# Mutating a nanobody against a Sphingomonas PilZ domain-containing protein

Target, a PilZ domain-containing protein from Sphingomonas: MTDTRKSERIPLNCEVEFKRHGDARYRVDLLDFSPQGCCLSPPVRVEEGESISLRIPDMAAIHGRIAWVRDWKAGVEFDHPFHEAVFNLVVRRLEGPSGTS

Starting nanobody binder, numbered sequentially along its chain: QVQLQESGGGLVQAGGSLRLTCALSERTNIRRSLGWFRQPPGKEREFVASLNVETGETHYTDSVKGRFTISRDNAENTLYLQMNSLKTEDTAVYYCAALARSRGSPGRVEDYWGQGTQVTVSS

All structures and effects on binding here are computed predictions, not measurements.

## 1. A97W

Introducing A97W into the binder lowers its predicted affinity for the target. Ala97, in CDR3, rests against the target's Trp72, whereas the mutant has no reliable docked position. Alanine's lone methyl group probably fits a space too tight for an indole ring.

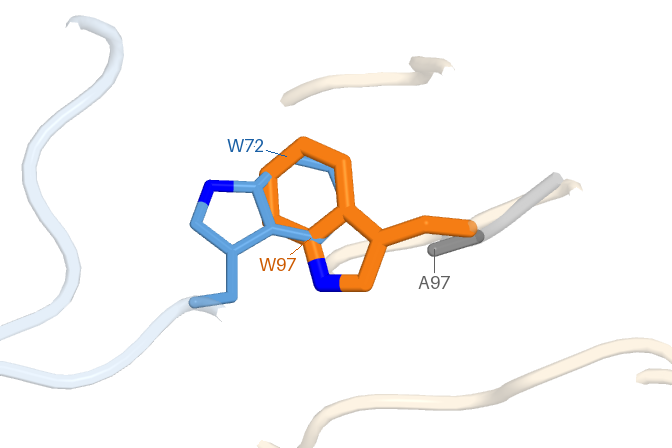
A97W near target Trp72, laid onto the parent's pose, with the old side chain gray, the new one orange and target residues blue. Only one of the repeated predictions is pictured each time, with dashes for its possible hydrogen bonds; the discussion ignores those that don't recur across predictions.

## 2. L34N/N52H

The binder is altered by L34N/N52H, and its modelled grip tightens. In CDR1, Asn34 only grazes target Trp72, as leucine did. In CDR2, Asn52 had no consistent partner, but His52 hydrogen-bonds to target Glu15. Imidazole suits a carboxylate and may explain the gain, though neither mutation is tested alone. This mutant becomes the parent sequence.

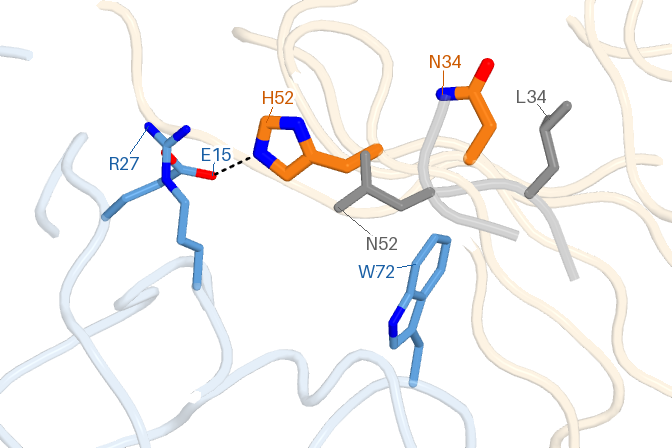
L34N/N52H with target Glu15, Arg27 and Trp72.

## 3. S50L/V109S

S50L/V109S is predicted to destabilize the complex greatly. In the parent, Ser50 of CDR2 hydrogen-bonds to the backbone of target Pro43, and Val109 of CDR3 lies against target Asp29 and Leu31. The mutant cannot be placed with confidence. Losing the hydroxyl at 50, the nonpolar surface at 109, or both could be responsible.

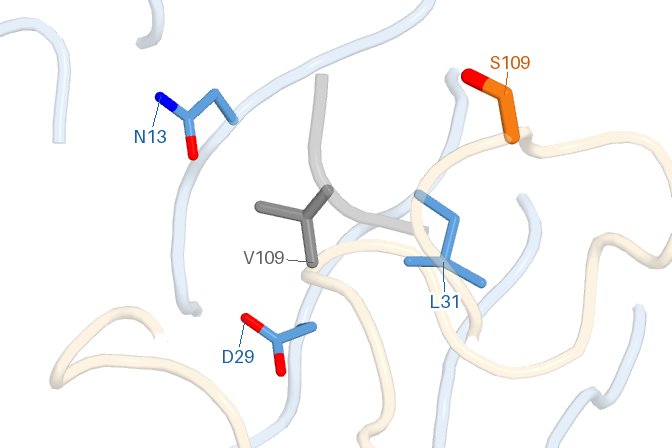
V109S laid onto the parent's pose, with target Asn13, Asp29 and Leu31.

## 4. A98F/L99A

If A98F/L99A is engineered into this binder, the target is expected to find it a much looser partner. In CDR3, Ala98 just brushes target Trp72, while Leu99 packs against both that ring and target Ser41. No dependable pose emerges, perhaps because the pair removes useful packing and adds bulk next door.

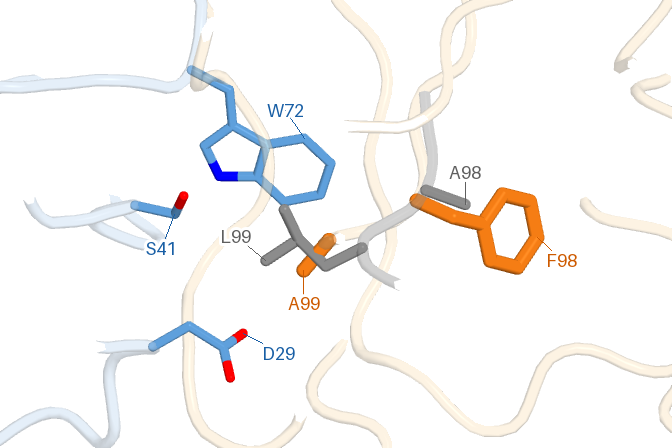
A98F/L99A laid onto the parent's pose, with target Asp29, Ser41 and Trp72.

## 5. L99D/G107V

Introducing L99D/G107V sharply lowers predicted affinity and leaves the binding mode uncertain. Aspartate puts a charge where leucine covered target Trp72, and burying charge is costly. Gly107, also in CDR3, hydrogen-bonds through its backbone to target Asn13, an arrangement that branched valine may strain.

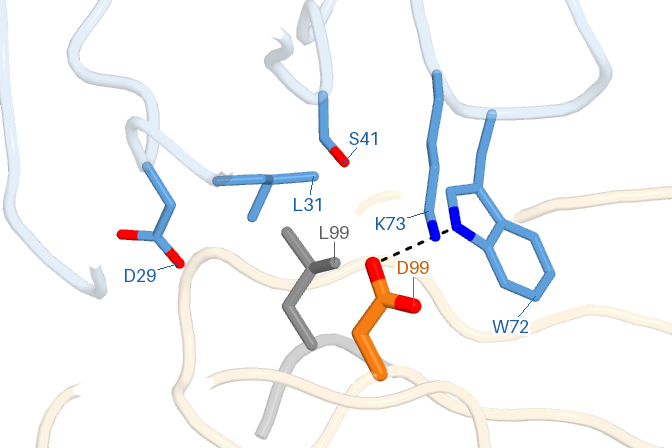
L99D with target Asp29, Leu31, Ser41, Trp72 and Lys73.

## 6. A97M

The binder is altered by A97M, and its computed grip loosens greatly. Alanine's contact with target Trp72 gives way to an unresolved pose. Methionine is flexible and nonpolar, yet it fails as tryptophan did, suggesting little spare room here. The contacts do not explain why its penalty is larger.

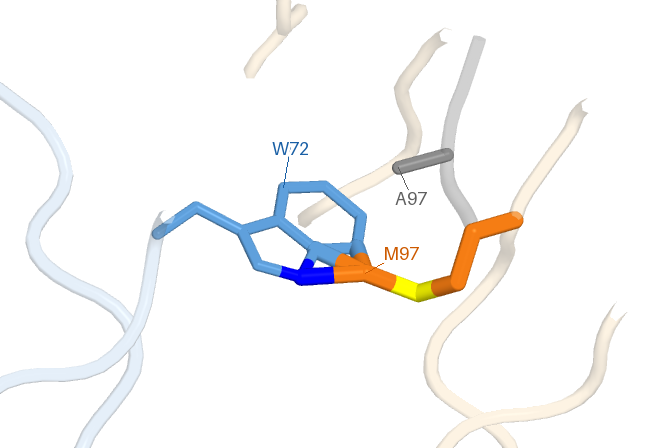
A97M beside target Trp72.

## 7. A98W/G107Y

The predicted outcome of A98W/G107Y is a less stable complex, with no trustworthy pose. Aromatic rings replace the binder's Ala98, at the edge of target Trp72, and Gly107, whose backbone meets target Asn13. Either ring could distort CDR3.

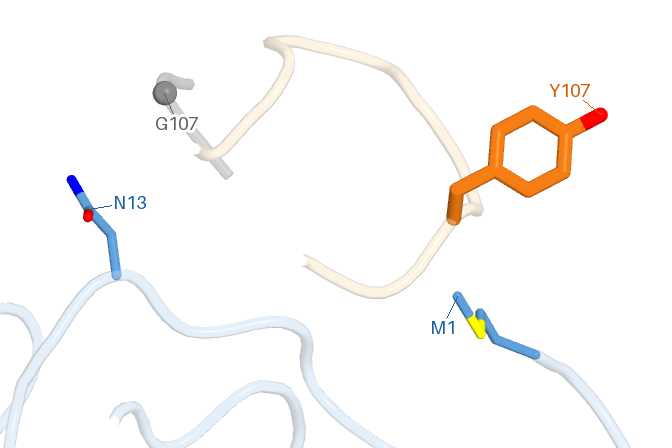
G107Y laid onto the parent's pose, with target Met1 and Asn13.

## 8. N34G/G107S

With N34G/G107S, the target should find the binder a looser partner, according to the prediction. The binder's Asn34 barely reaches target Trp72, but glycine there could make CDR1 floppier. Even a small serine at 107 might disfavor the backbone shape that meets target Asn13. The mutant's placement is too uncertain to distinguish these ideas.

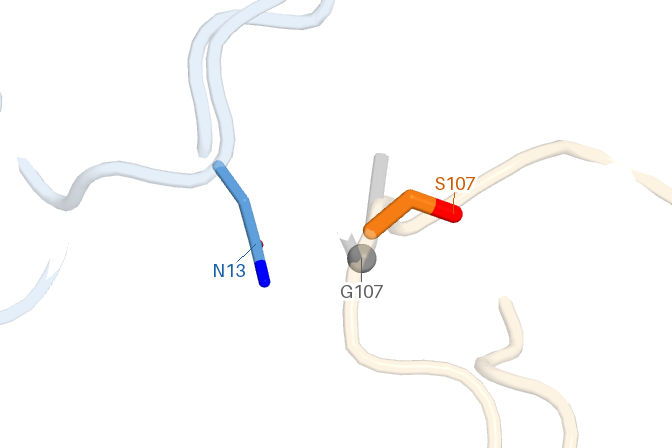
G107S beside target Asn13.

## 9. S33N/L99F

Introducing S33N/L99F greatly reduces modelled affinity. In the parent, Ser33 of CDR1 and Leu99 both press on target Trp72. The mutant enlarges both and docks unconvincingly, so crowding around the ring is plausible.

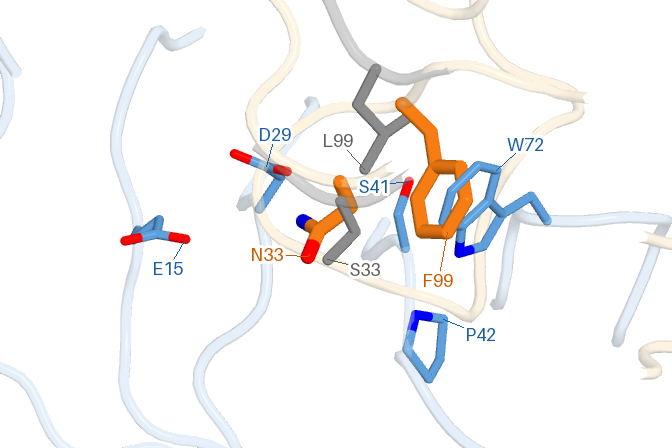
S33N/L99F laid onto the parent's pose, with target Glu15, Asp29, Ser41, Pro42 and Trp72.

## 10. G35W/S50Y

The binder is altered by G35W/S50Y, and its predicted hold becomes far weaker. Gly35 of CDR1 skims target Trp72, and Ser50 bonds to the backbone of target Pro43. Large rings probably cannot fit where such small residues sat, and no clear pose remains.

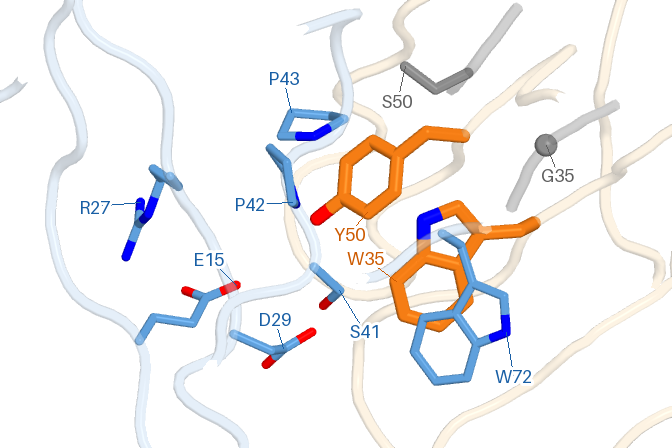
G35W/S50Y with target Glu15, Arg27, Asp29, Ser41, Pro42, Pro43 and Trp72.

## 11. R32K/H52N

The computed outcome of R32K/H52N is a strongly destabilized complex of uncertain geometry. In the parent, Arg32 of CDR1 packs against target Glu15 and Asp29 and forms a salt bridge with the latter, while His52 bonds to Glu15. Lysine keeps the charge but changes its reach, and asparagine restores a residue that previously lacked a steady partner. Together they may weaken the hold on this acidic patch.

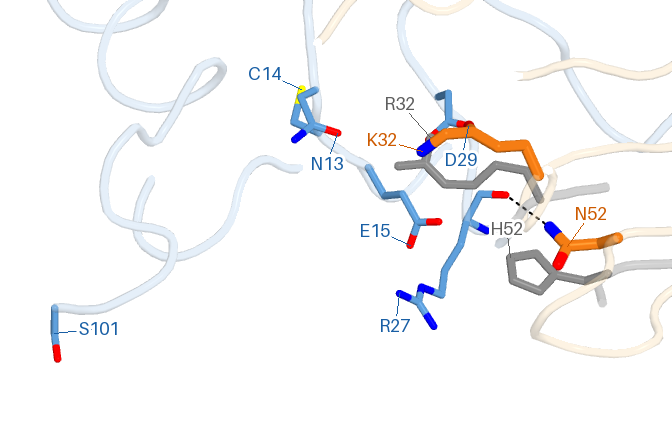
R32K/H52N with target Asn13, Cys14, Glu15, Arg27, Asp29 and Ser101.

## 12. D111E

If D111E is engineered into the binder, the target is predicted to find it a much tighter partner. Asp111, in CDR3, forms a salt bridge with target Lys73. Glu111 keeps it, packs against target Trp72 and hydrogen-bonds to that residue's backbone. The extra methylene seems to supply useful reach, despite bringing the charge near target Asp71.

The pose also shifts. Binder Ser33 now packs on target Pro43 and bonds to its backbone, and binder His52 meets target Tyr26. Packing is lost between binder Arg32 and target Glu15, and between binder His59 and target Val44. This mutant is the new parent sequence.

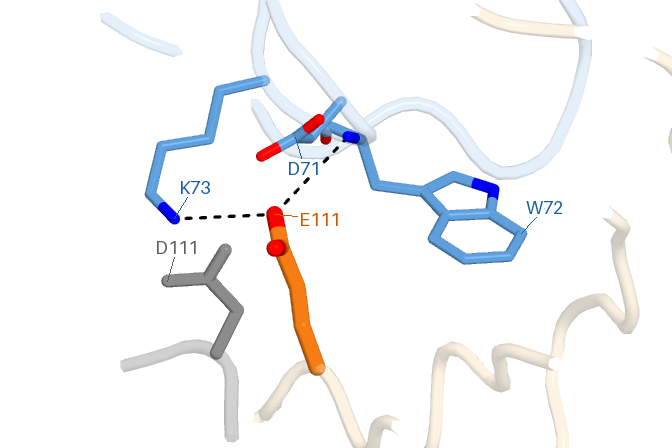
D111E with target Asp71, Trp72 and Lys73.

## 13. R32H/L99M

Introducing R32H/L99M markedly lowers predicted affinity. The binder's Arg32 forms salt bridges with target Glu15 and Asp29, whereas the shorter, mostly neutral histidine only hydrogen-bonds to Asp29. Binder Met99 retains leucine's contacts with target Ser41 and Trp72 but loses Pro43, as does binder Ser33 its packing there. Gains elsewhere, including a salt bridge from binder Arg31 to Glu15, apparently cannot offset the losses.

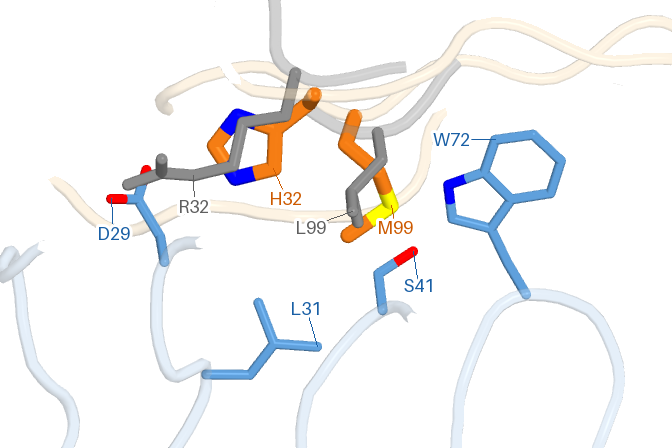
R32H/L99M with target Asp29, Leu31, Ser41 and Trp72, with the parent laid onto the new pose.

## 14. A97G/R101W

The binder is altered by A97G/R101W, and its modelled grip slackens severely, leaving no credible pose. Glycine removes the methyl that touches target Trp72, and tryptophan removes the charge that pairs CDR3's Arg101 with target Asp29. Either loss could account for the result.

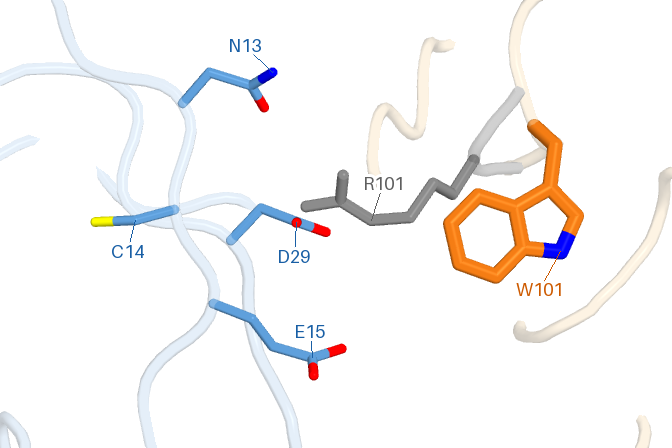
R101W laid onto the parent's pose, with target Asn13, Cys14, Glu15 and Asp29.

## 15. R32K/S33A

R32K/S33A is predicted to stabilize the complex. Binder Lys32 keeps the salt bridges to target Glu15 and Asp29 without arginine's close approach to the positive target Arg27. Binder Ala33 gives up serine's hydrogen bond but still packs on target Pro43 and Trp72. Binder Ser50, Glu57 and His59 gain packing on target Trp72, Tyr26 and Val44, respectively.

Reduced repulsion may help, though the mutations cannot be credited separately. R32K also appeared in mutant 11, so its effect seems to depend on the accompanying residues. This pair is carried into the parent sequence.

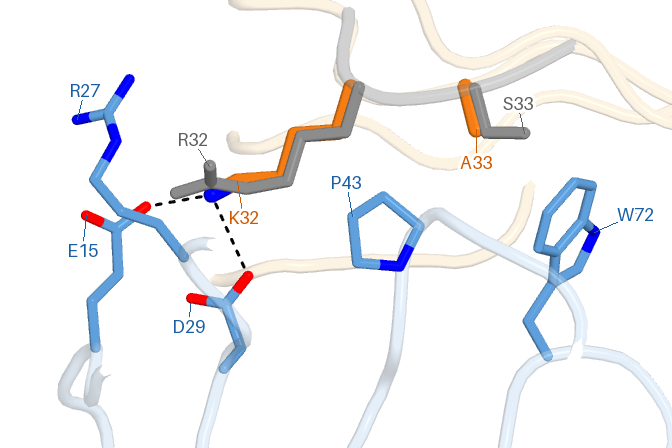
R32K/S33A with target Glu15, Arg27, Asp29, Pro43 and Trp72.

## 16. S50I

With S50I, the target is expected to find the binder a far looser partner. Binder Ile50 touches target Asp71 as well as serine's partner, Trp72, and further contacts form with target Pro42 and Tyr26. However, binder Arg45 loses its salt bridge to Asp71, binder Ala33 leaves target Pro43, and binder Phe47 leaves target Arg45. The added bulk probably displaces its neighbors, consistent with the poorer mutants carrying leucine or tyrosine here.

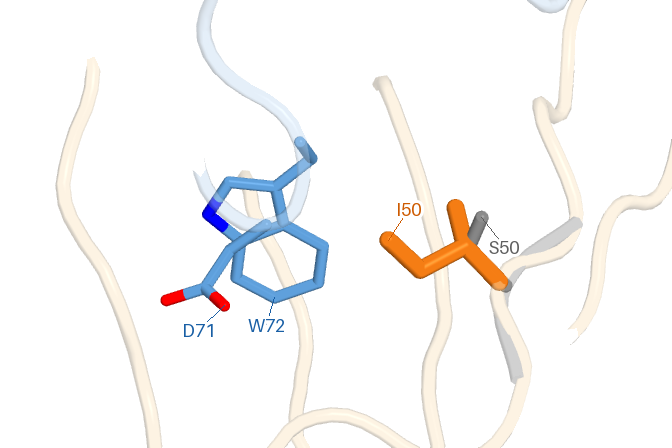
S50I with target Asp71 and Trp72, with the parent laid onto the new pose.

## What this target wants from a binder

The best design is mutant 15, which carries R32K/S33A/L34N/N52H/D111E and is predicted to bind far better than the start, with a confidently modelled interface.

Final sequence: QVQLQESGGGLVQAGGSLRLTCALSERTNIRKANGWFRQPPGKEREFVASLHVETGETHYTDSVKGRFTISRDNAENTLYLQMNSLKTEDTAVYYCAALARSRGSPGRVEEYWGQGTQVTVSS

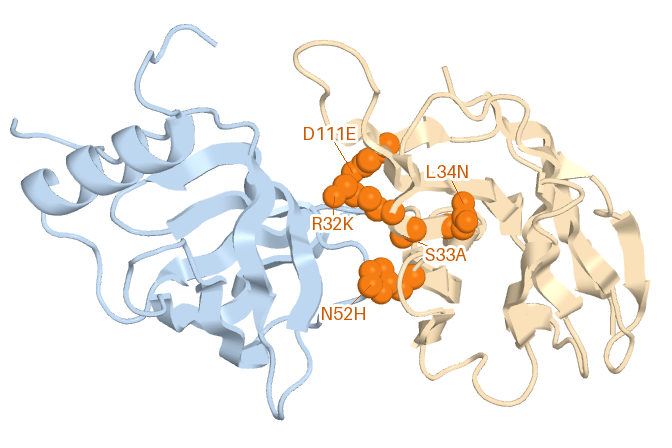
The final complex, with the target pale blue, the binder pale orange and side chains that differ from the start as orange spheres.

The predictions favor a close fit around target Trp72, with small binder residues at 33, 50 and 97, leucine at 99, and framework Phe37 and Trp113 alongside. The clearest single gain is glutamate at 111, long enough to reach the Trp72 backbone while pairing with target Lys73.

Around this core, they favor positive binder residues facing the target's acids: Lys32 at Glu15 and Asp29, Arg101 at Asp29, and framework Arg45 at Asp71. Binder His52 ends up packed against target Tyr26, Pro43 and Val44, and binder Gly107 bonds to target Asn13.

Above all, the predictions argue against added bulk at binder positions 50 and 97. Replacing Leu99 or Gly107, or removing the charge at 32 or 101, also looks unfavorable, although those changes were only tested in pairs.